Shaping a minibinder for a Priestia SMI1/KNR4 protein

How do you cover a surface that is both oily and acidic? This site on an SMI1/KNR4 family protein from Priestia mixes aromatic and aliphatic side chains with many carboxylates, so a binder has to bury nonpolar surface without cutting charges off from water or a partner.

The target sequence: MNIEIKNNSKPANLQEIQSFEEEWNIELPDDYKEFLLKTNGGNPTIRRFQTLDKKITSSLTSILPFTREVHKNVQNVFLAFHSNHIIPDNFLIIGEDPIDNKICLSLSGEDAGAVYYWSLDMEDIYEEEYEPSNTHFSLISYSFEDFIKSLKDK

The starting minibinder, 79 residues long: VSESDLPPEERERVSAIVAASFREVFRALKPEGTSAELIEAFFRVAREKGLSDAGLVIGYQQLLILLDIIERKRRRRAQ

Structure prediction before any mutation:
């Protein structure tokens, strides 16, 4: 069951996705890759979600496209956050909410494929001793597909 | 120009200089710097550290992505 998504990019190229995975020695979840190969980002029309512990309710304002035709893309966001040591290495930013907090996929470990809400607004990235940690990551869903299916009007 | 257009050794060097430049600029201007001041400071600091023109473009692209975070945090402090 697919939700309506506006402003999506052209289907991603599988070889470009594979090159990205090889470059960074990561593996994207299969359900997320299938999404990139079909819809490739955009703005869901039904977008409300809640973290699994029910403490945070927010909206999926946008899903990042995998494409060099858009500057704010999966690849550039990954580079900006990982190269500057802002995000823990095992997370991929895939989307944003209205206050520019992030929706992330876990790429490794027991929770590989799980979707998290990252309360980036609570991080003090200006501090000299800042190190990325999981402290402000809250579980939403165990997979990208389940996350998309869980979106609601309200 | 993207970082994938560079040889691996040059990518690593560019990433290190960009990261060092961002940390220096963030410390010097947080949270009072405007986006224009942050951009100007980044170019000055990164050039002082020896970053090539290609590296400056890559760093600028990263800065544009991070500016939304910086602007949002600045607005919250003003309240």
């Amino acid at each position: 069951m697919n939700i309506e998504i506006k402003n999506n990019s052209k289907p991603a190229n599988l070889q470009e996705i594979q090159s990205f995975e090889e470059e960074w020695n990561i593996e994207l979840p299969d359900d997320y890759k299938e999404f990139l190969l079909k819809t490739n980002g955009g703005n869901p029309t039904i977008r409300r979600f809640q973290t699994l512990d029910k403490k945070i309710t927010s909206s999926l304002t946008s899903i990042l496209p995998f494409t060099r035709e858009v500057h704010k893309n999966v690849q550039n966001v990954f580079l900006a956050f990982h190269s500057n040591h802002i995000i823990p290495d095992n997370f991929l930013i895939i989307g944003e909410d209205p206050i520019d907090n992030k929706i992330c996929l876990s790429l490794s470990g027991e929770d590989a494929g799980a979707v998290y809400y990252w309360s980036l607004d609570m991080e003090d990235i200006y501090e000299e001793e800042y190190e990325p940690s999981n402290t402000h990551f809250s579980l939403i869903s165990y997979s990208f597909e389940d996350f998309i299916k869980s979106l609601k009007d309200k | 120009v993207s970082e994938s257009d560079l040889p691996p050794e040059e990518r690593e060097r560019v990433s290190a200089i960009v990261a060092a430049s961002f940390r220096e600029v963030f410390r010097a201007l947080k949270p009072e710097g405007t986006s224009a001041e942050l951009i100007e400071a980044f170019f000055r600091v990164a050039r002082e550290k020896g970053l090539s023109d290609a590296g400056l473009v890559i760093g600028y692209q990263q800065l544009l992505i991070l500016l939304d975070i910086i602007e949002r945090k600045r607005r919250r402090r003003a309240q």

Every structure and every effect on binding described here is a computer prediction, not a measurement. Each variant is built on the best design so far, the incumbent, and its replacements carry forward only if it ranks higher. Residues belong to the binder unless marked as the target's.

1. What does R27H do in helix 1? Result: the variant ranks level with the incumbent. Histidine rests against target Glu128 just as arginine does, which suggests that this contact does not require a long, positively charged side chain.

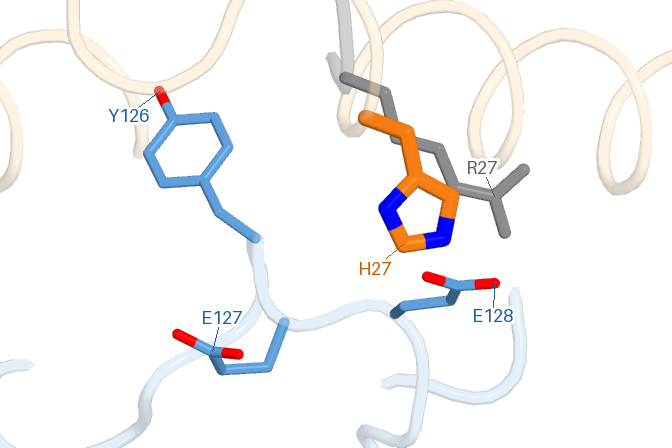
R27H beside target Tyr126, Glu127 and Glu128, with the old side chain gray, the new one orange and target residues blue. These views use one predicted model apiece and draw its polar contacts as dashes; the text goes by what most predictions agree on, which may be fewer bonds.

2. How does F26Y, one position earlier, fare? Result: it ranks lower. Either ring meets target Tyr126, but nearby Phe22 trades target Asn84 for that same tyrosine. The added hydroxyl may be awkward in a spot suited to a nonpolar ring.

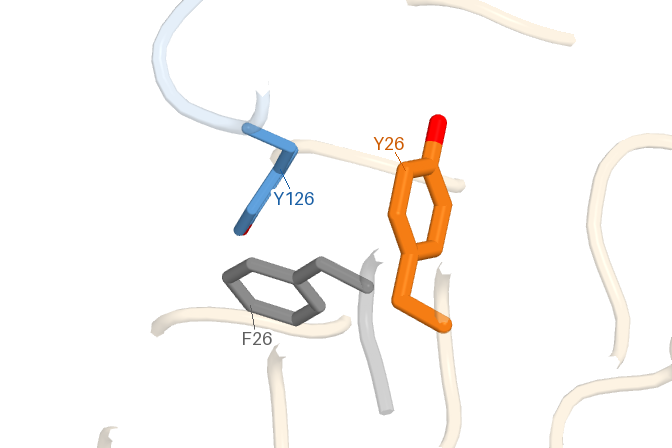
F26Y next to target Tyr126.

3. What if I70V shortens a side chain in helix 3? Result: the ranking hardly moves. Valine still reaches target Tyr126, so the extra carbon seems dispensable, although Arg76 stops packing against target Asp121.

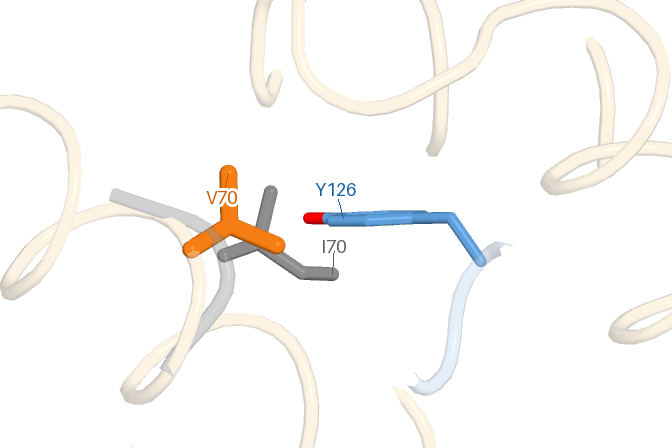
I70V with target Tyr126.

4. What comes of F26H/I65L? Result: the pair ranks far lower. His26 keeps the contact with target Tyr126, while Leu65 in helix 3 retains target His71, Asn76, Val77 and Ala80 and adds Lys72. These contacts do not explain the drop; a more polar ring, altered branching or both could be responsible.

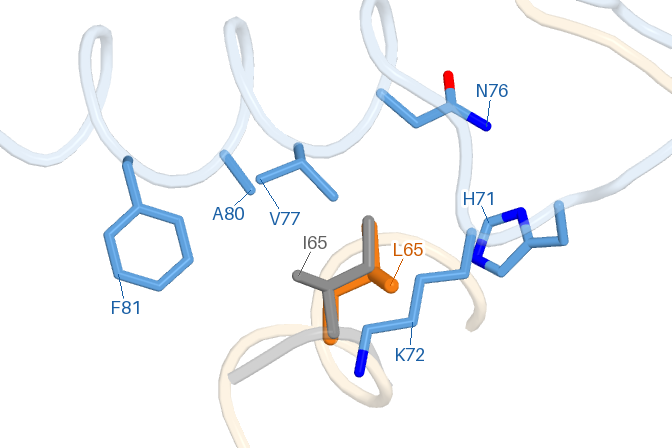
I65L among target His71, Lys72, Asn76, Val77, Ala80 and Phe81.

5. Does K73L in helix 3 change the standing? Result: it stays about the same. Lysine's hydrogen bonds to the backbone of target Asp121 and Glu123 give way to leucine packing against target Asp121 and Ile125, with Tyr126 retained. The new packing may offset the lost polar contacts.

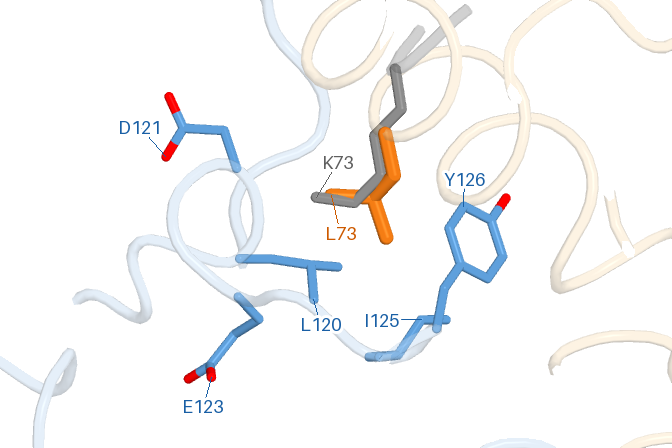
K73L near target Leu120, Asp121, Glu123, Ile125 and Tyr126.

6. What happens with R11H/I65T? Result: this variant ranks far lower. No reliable bound arrangement emerges, so its contacts cannot be read. In the incumbent, Arg11 in helix 1 forms a salt bridge with target Glu23, and Ile65 nestles against the target helix around Val77. Disturbing either could be costly.

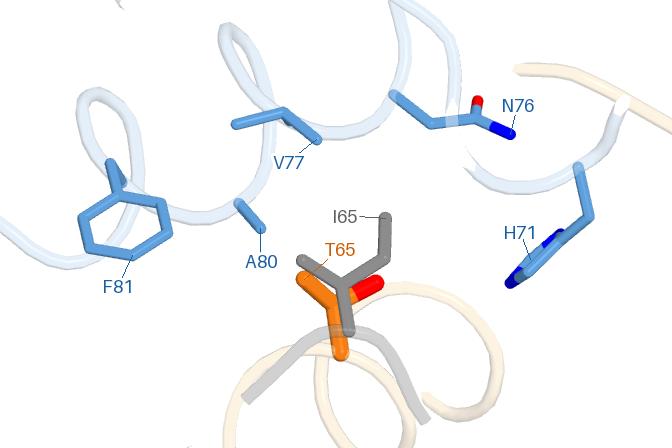
I65T with target His71, Asn76, Val77, Ala80 and Phe81.

7. Where does D68Y, in helix 3, place? Result: roughly even with the incumbent. Aspartate pairs with target Lys72 but sits near the like charge of target Asp100, whereas tyrosine simply lies against Asp100. Removing an attraction and a repulsion together plausibly cancels out.

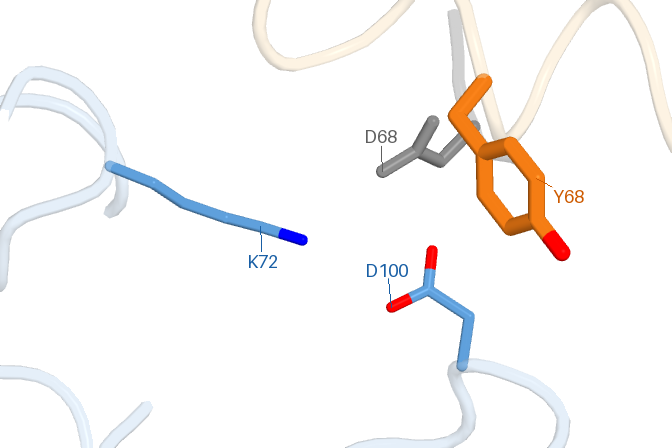
D68Y beside target Lys72 and Asp100.

8. What is the effect of Q62M, earlier in that helix? Result: a lower rank. Methionine preserves the packing against target Leu79 and Ala80 but lacks glutamine's hydrogen bond to target Asn84, and Leu66 loses target Phe81. The amide appears to supply something that similar bulk cannot.

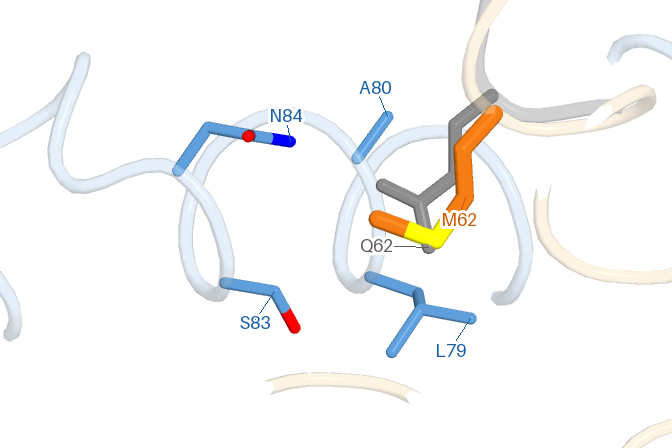
Q62M with target Leu79, Ala80, Ser83 and Asn84.

9. How does I69S in helix 3 compare? Result: it ranks higher and becomes the incumbent. Isoleucine touches target Phe81 and Leu120; serine instead hydrogen-bonds to target Asp100 and meets Met122. Ile70 also reaches target Met122, and Arg72 gains a salt bridge to target Glu96, though Lys73 loses two hydrogen bonds. A small hydroxyl-bearing residue may let the helix settle better against this acidic patch.

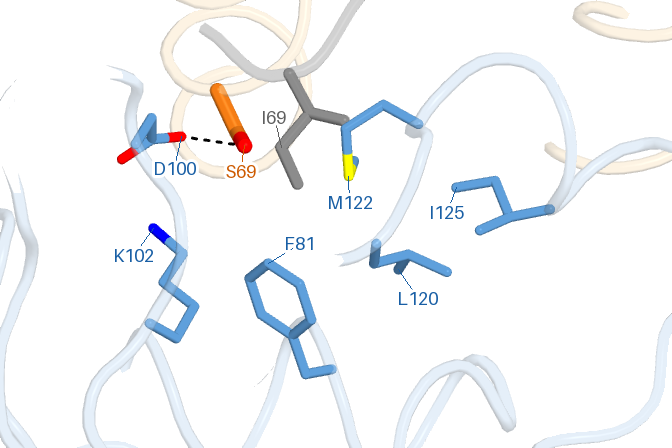
I69S among target Phe81, Asp100, Lys102, Leu120, Met122 and Ile125.

10. With Ser69 in place, what does F26R do? Result: the design ranks far lower. Arginine still contacts target Tyr126 and adds a hydrogen bond to the backbone of target Ile125. However, Gln61 loses its backbone hydrogen bond with target His71, and Leu66 leaves target Ile86. A flexible, charged chain seems a poor substitute for the phenyl ring.

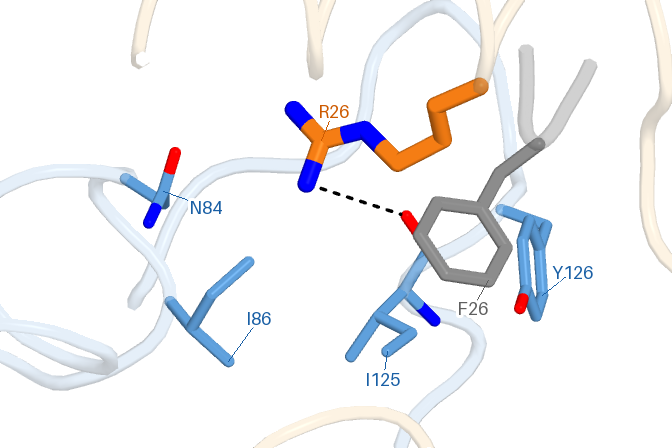
F26R near target Asn84, Ile86, Ile125 and Tyr126.

11. What about F22M/S69I? Result: lower than the incumbent. Met22 in helix 1 touches target Asn84 as phenylalanine does, while Ile69 returns to target Phe81 and Leu120 and gives up the hydrogen bond to Asp100. Variant 9 suggests that losing serine contributes; the share due to Met22 is unknown.

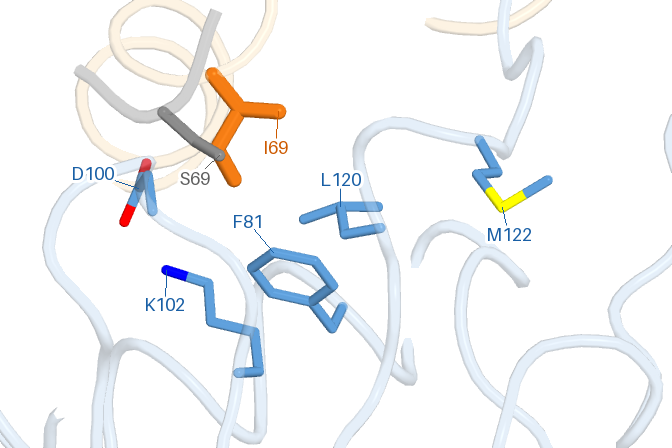
S69I with target Phe81, Asp100, Lys102, Leu120 and Met122.

12. How does F26R/K30G turn out? Result: it ranks lower. Arg26 again bonds to the backbone of target Ile125, now without packing against Tyr126. In the loop after helix 1, glycine removes Lys30's salt bridge to target Glu127 and most of its contact with Tyr126. The drop is smaller than for F26R alone, hinting that glycine softens it.

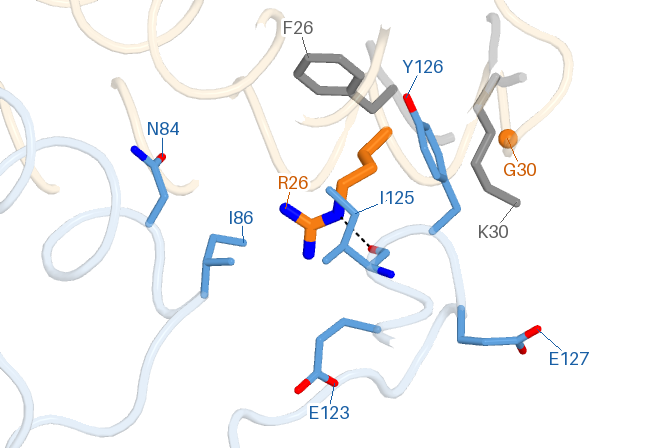
F26R/K30G near target Asn84, Ile86, Glu123, Ile125, Tyr126 and Glu127.

13. What follows from S4L/L66F? Result: essentially a tie. Leu4, in the opening loop, leans on target Glu23, which serine only grazes. Phe66 in helix 3 keeps target Ala80, Phe81 and Ile86 and adds Asn84 and Met122. Gln62 and Ile65 both lose some packing, so gains and losses may balance.

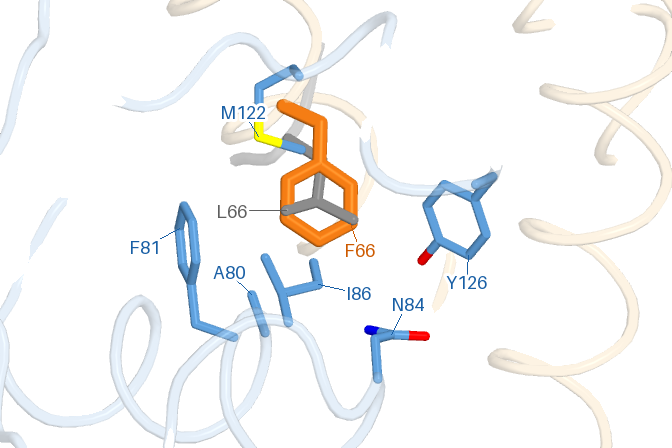
L66F among target Ala80, Phe81, Asn84, Ile86, Met122 and Tyr126.

14. What does E3Y do in the opening loop? Result: the variant ranks higher, and Tyr3 carries forward. Glutamate sits close to target Glu23, another negative charge. Tyrosine removes that pairing, keeps target Leu79 and adds Trp24, while Gln62 gains a hydrogen bond to target Ser83. Both charge relief and aromatic packing probably help.

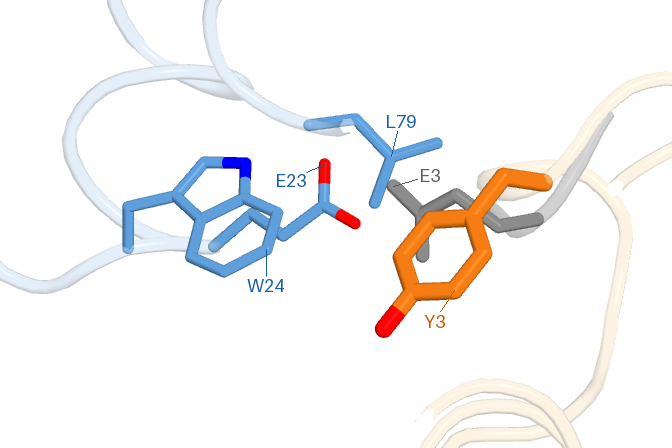
E3Y beside target Glu23, Trp24 and Leu79.

15. Where do the loop replacements S2I/K30G land? Result: they rank higher, and both join the incumbent. Ser2 has no stable partner, and Ile2 only brushes target Arg68. Position 30 now merely skims target Tyr126, whether lysine or glycine. Such faint contacts do not explain the gain, and neither replacement can claim it alone.

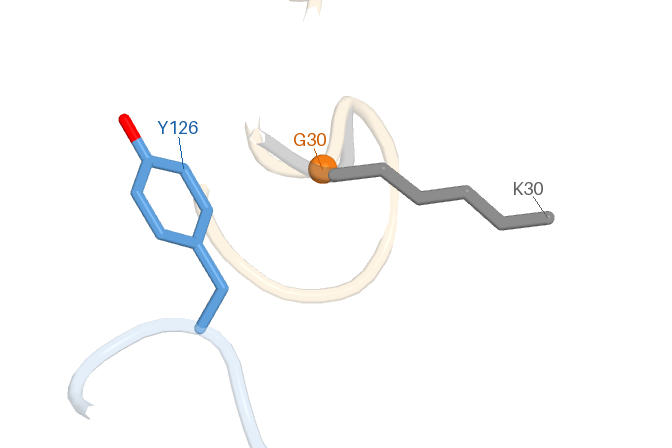
K30G with target Tyr126.

16. How does the design respond to R11D/R77S? Result: it ranks far lower. Asp11 turns a salt bridge with target Glu23 into a meeting of like charges, and Ser77 in helix 3 drops the bridge to target Glu123. Tyr3 also loses target Trp24. Poorer charge matching is the likely cause, though the two effects cannot be separated.

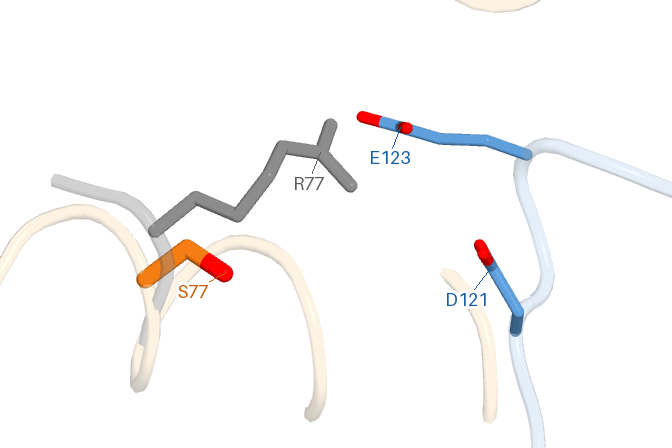
R77S near target Asp121 and Glu123.

17. What difference does R72F make in helix 3? Result: the rank is about unchanged. Arginine bridges to target Glu96 and Asp100 but lies near the positive target Lys72. Phenylalanine instead covers target Pro98, Ile99 and Asp100, apparently a comparable way to engage this stretch.

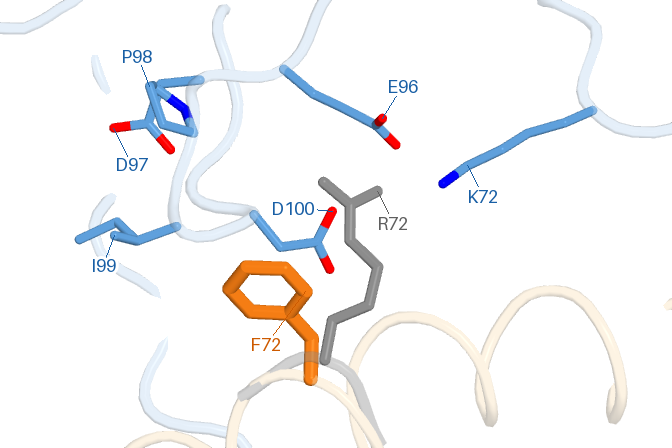
R72F with target Lys72, Glu96, Asp97, Pro98, Ile99 and Asp100.

18. What does F26M/L66Q bring? Result: a far lower rank. Met26 holds target Tyr126 but loses Ile125. Gln66 exchanges leucine's packing against target Ala80, Phe81 and Ile86 for a hydrogen bond to the Ala80 backbone. Thinner nonpolar contact at either position could account for the fall.

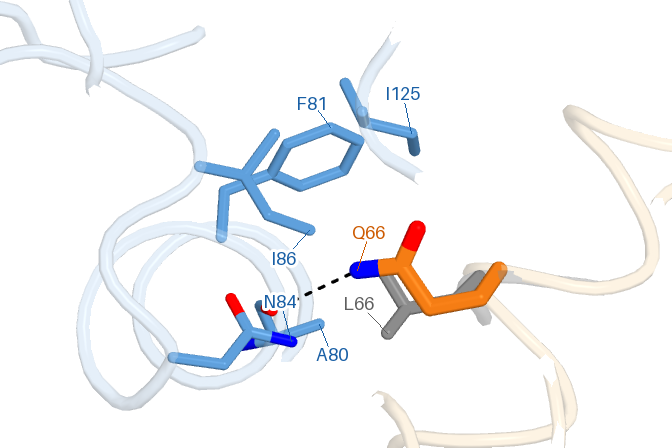
L66Q among target Ala80, Phe81, Asn84, Ile86 and Ile125.

The best design overall is variant 15, which carries S2I/E3Y/K30G/I69S. It ranks far higher than the start, and its interface is predicted with confidence.

Its sequence: VIYSDLPPEERERVSAIVAASFREVFRALGPEGTSAELIEAFFRVAREKGLSDAGLVIGYQQLLILLDSIERKRRRRAQ

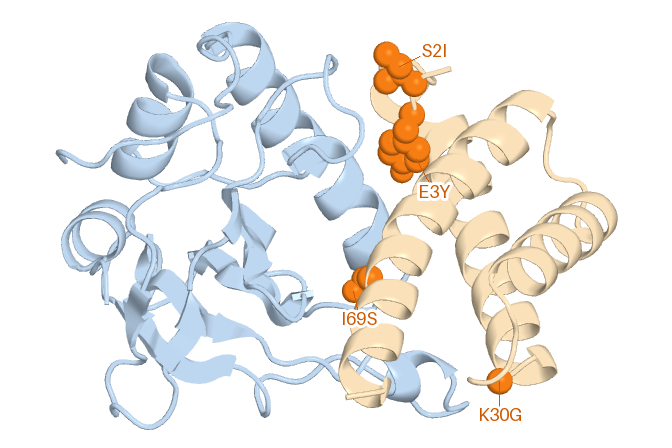
The whole final complex, with the target pale blue, the binder pale orange and side chains that differ from the start as orange spheres.

So what does this target want? The predictions favor a nonpolar center with well-placed polar groups around it. Helix 3 lays Ile65 and Leu66 against the target surface around Val77, Ala80, Phe81 and Ile86, while helix 1 sets Phe26 against target Ile125 and Tyr126. Alongside them, the models prefer an amide at 62 for target Ser83 and Asn84, a small hydroxyl-bearing residue at 69 for target Asp100, and an aromatic over an acid at 3 for target Trp24 and Leu79. Arg11 and Arg77 supply positive partners for target Glu23 and Glu123.

Positions 27, 68, 70, 72 and 73 each tolerate the alternative tried, and a variant with phenylalanine at 66 holds its rank. The predictions argue against replacing Phe26, since every variant that does so ranks lower, and against removing the amide at 62. Reshaping Ile65, making position 66 polar and giving up the arginines at 11 and 77 also look unfavorable for predicted binding, although that evidence comes only from paired replacements.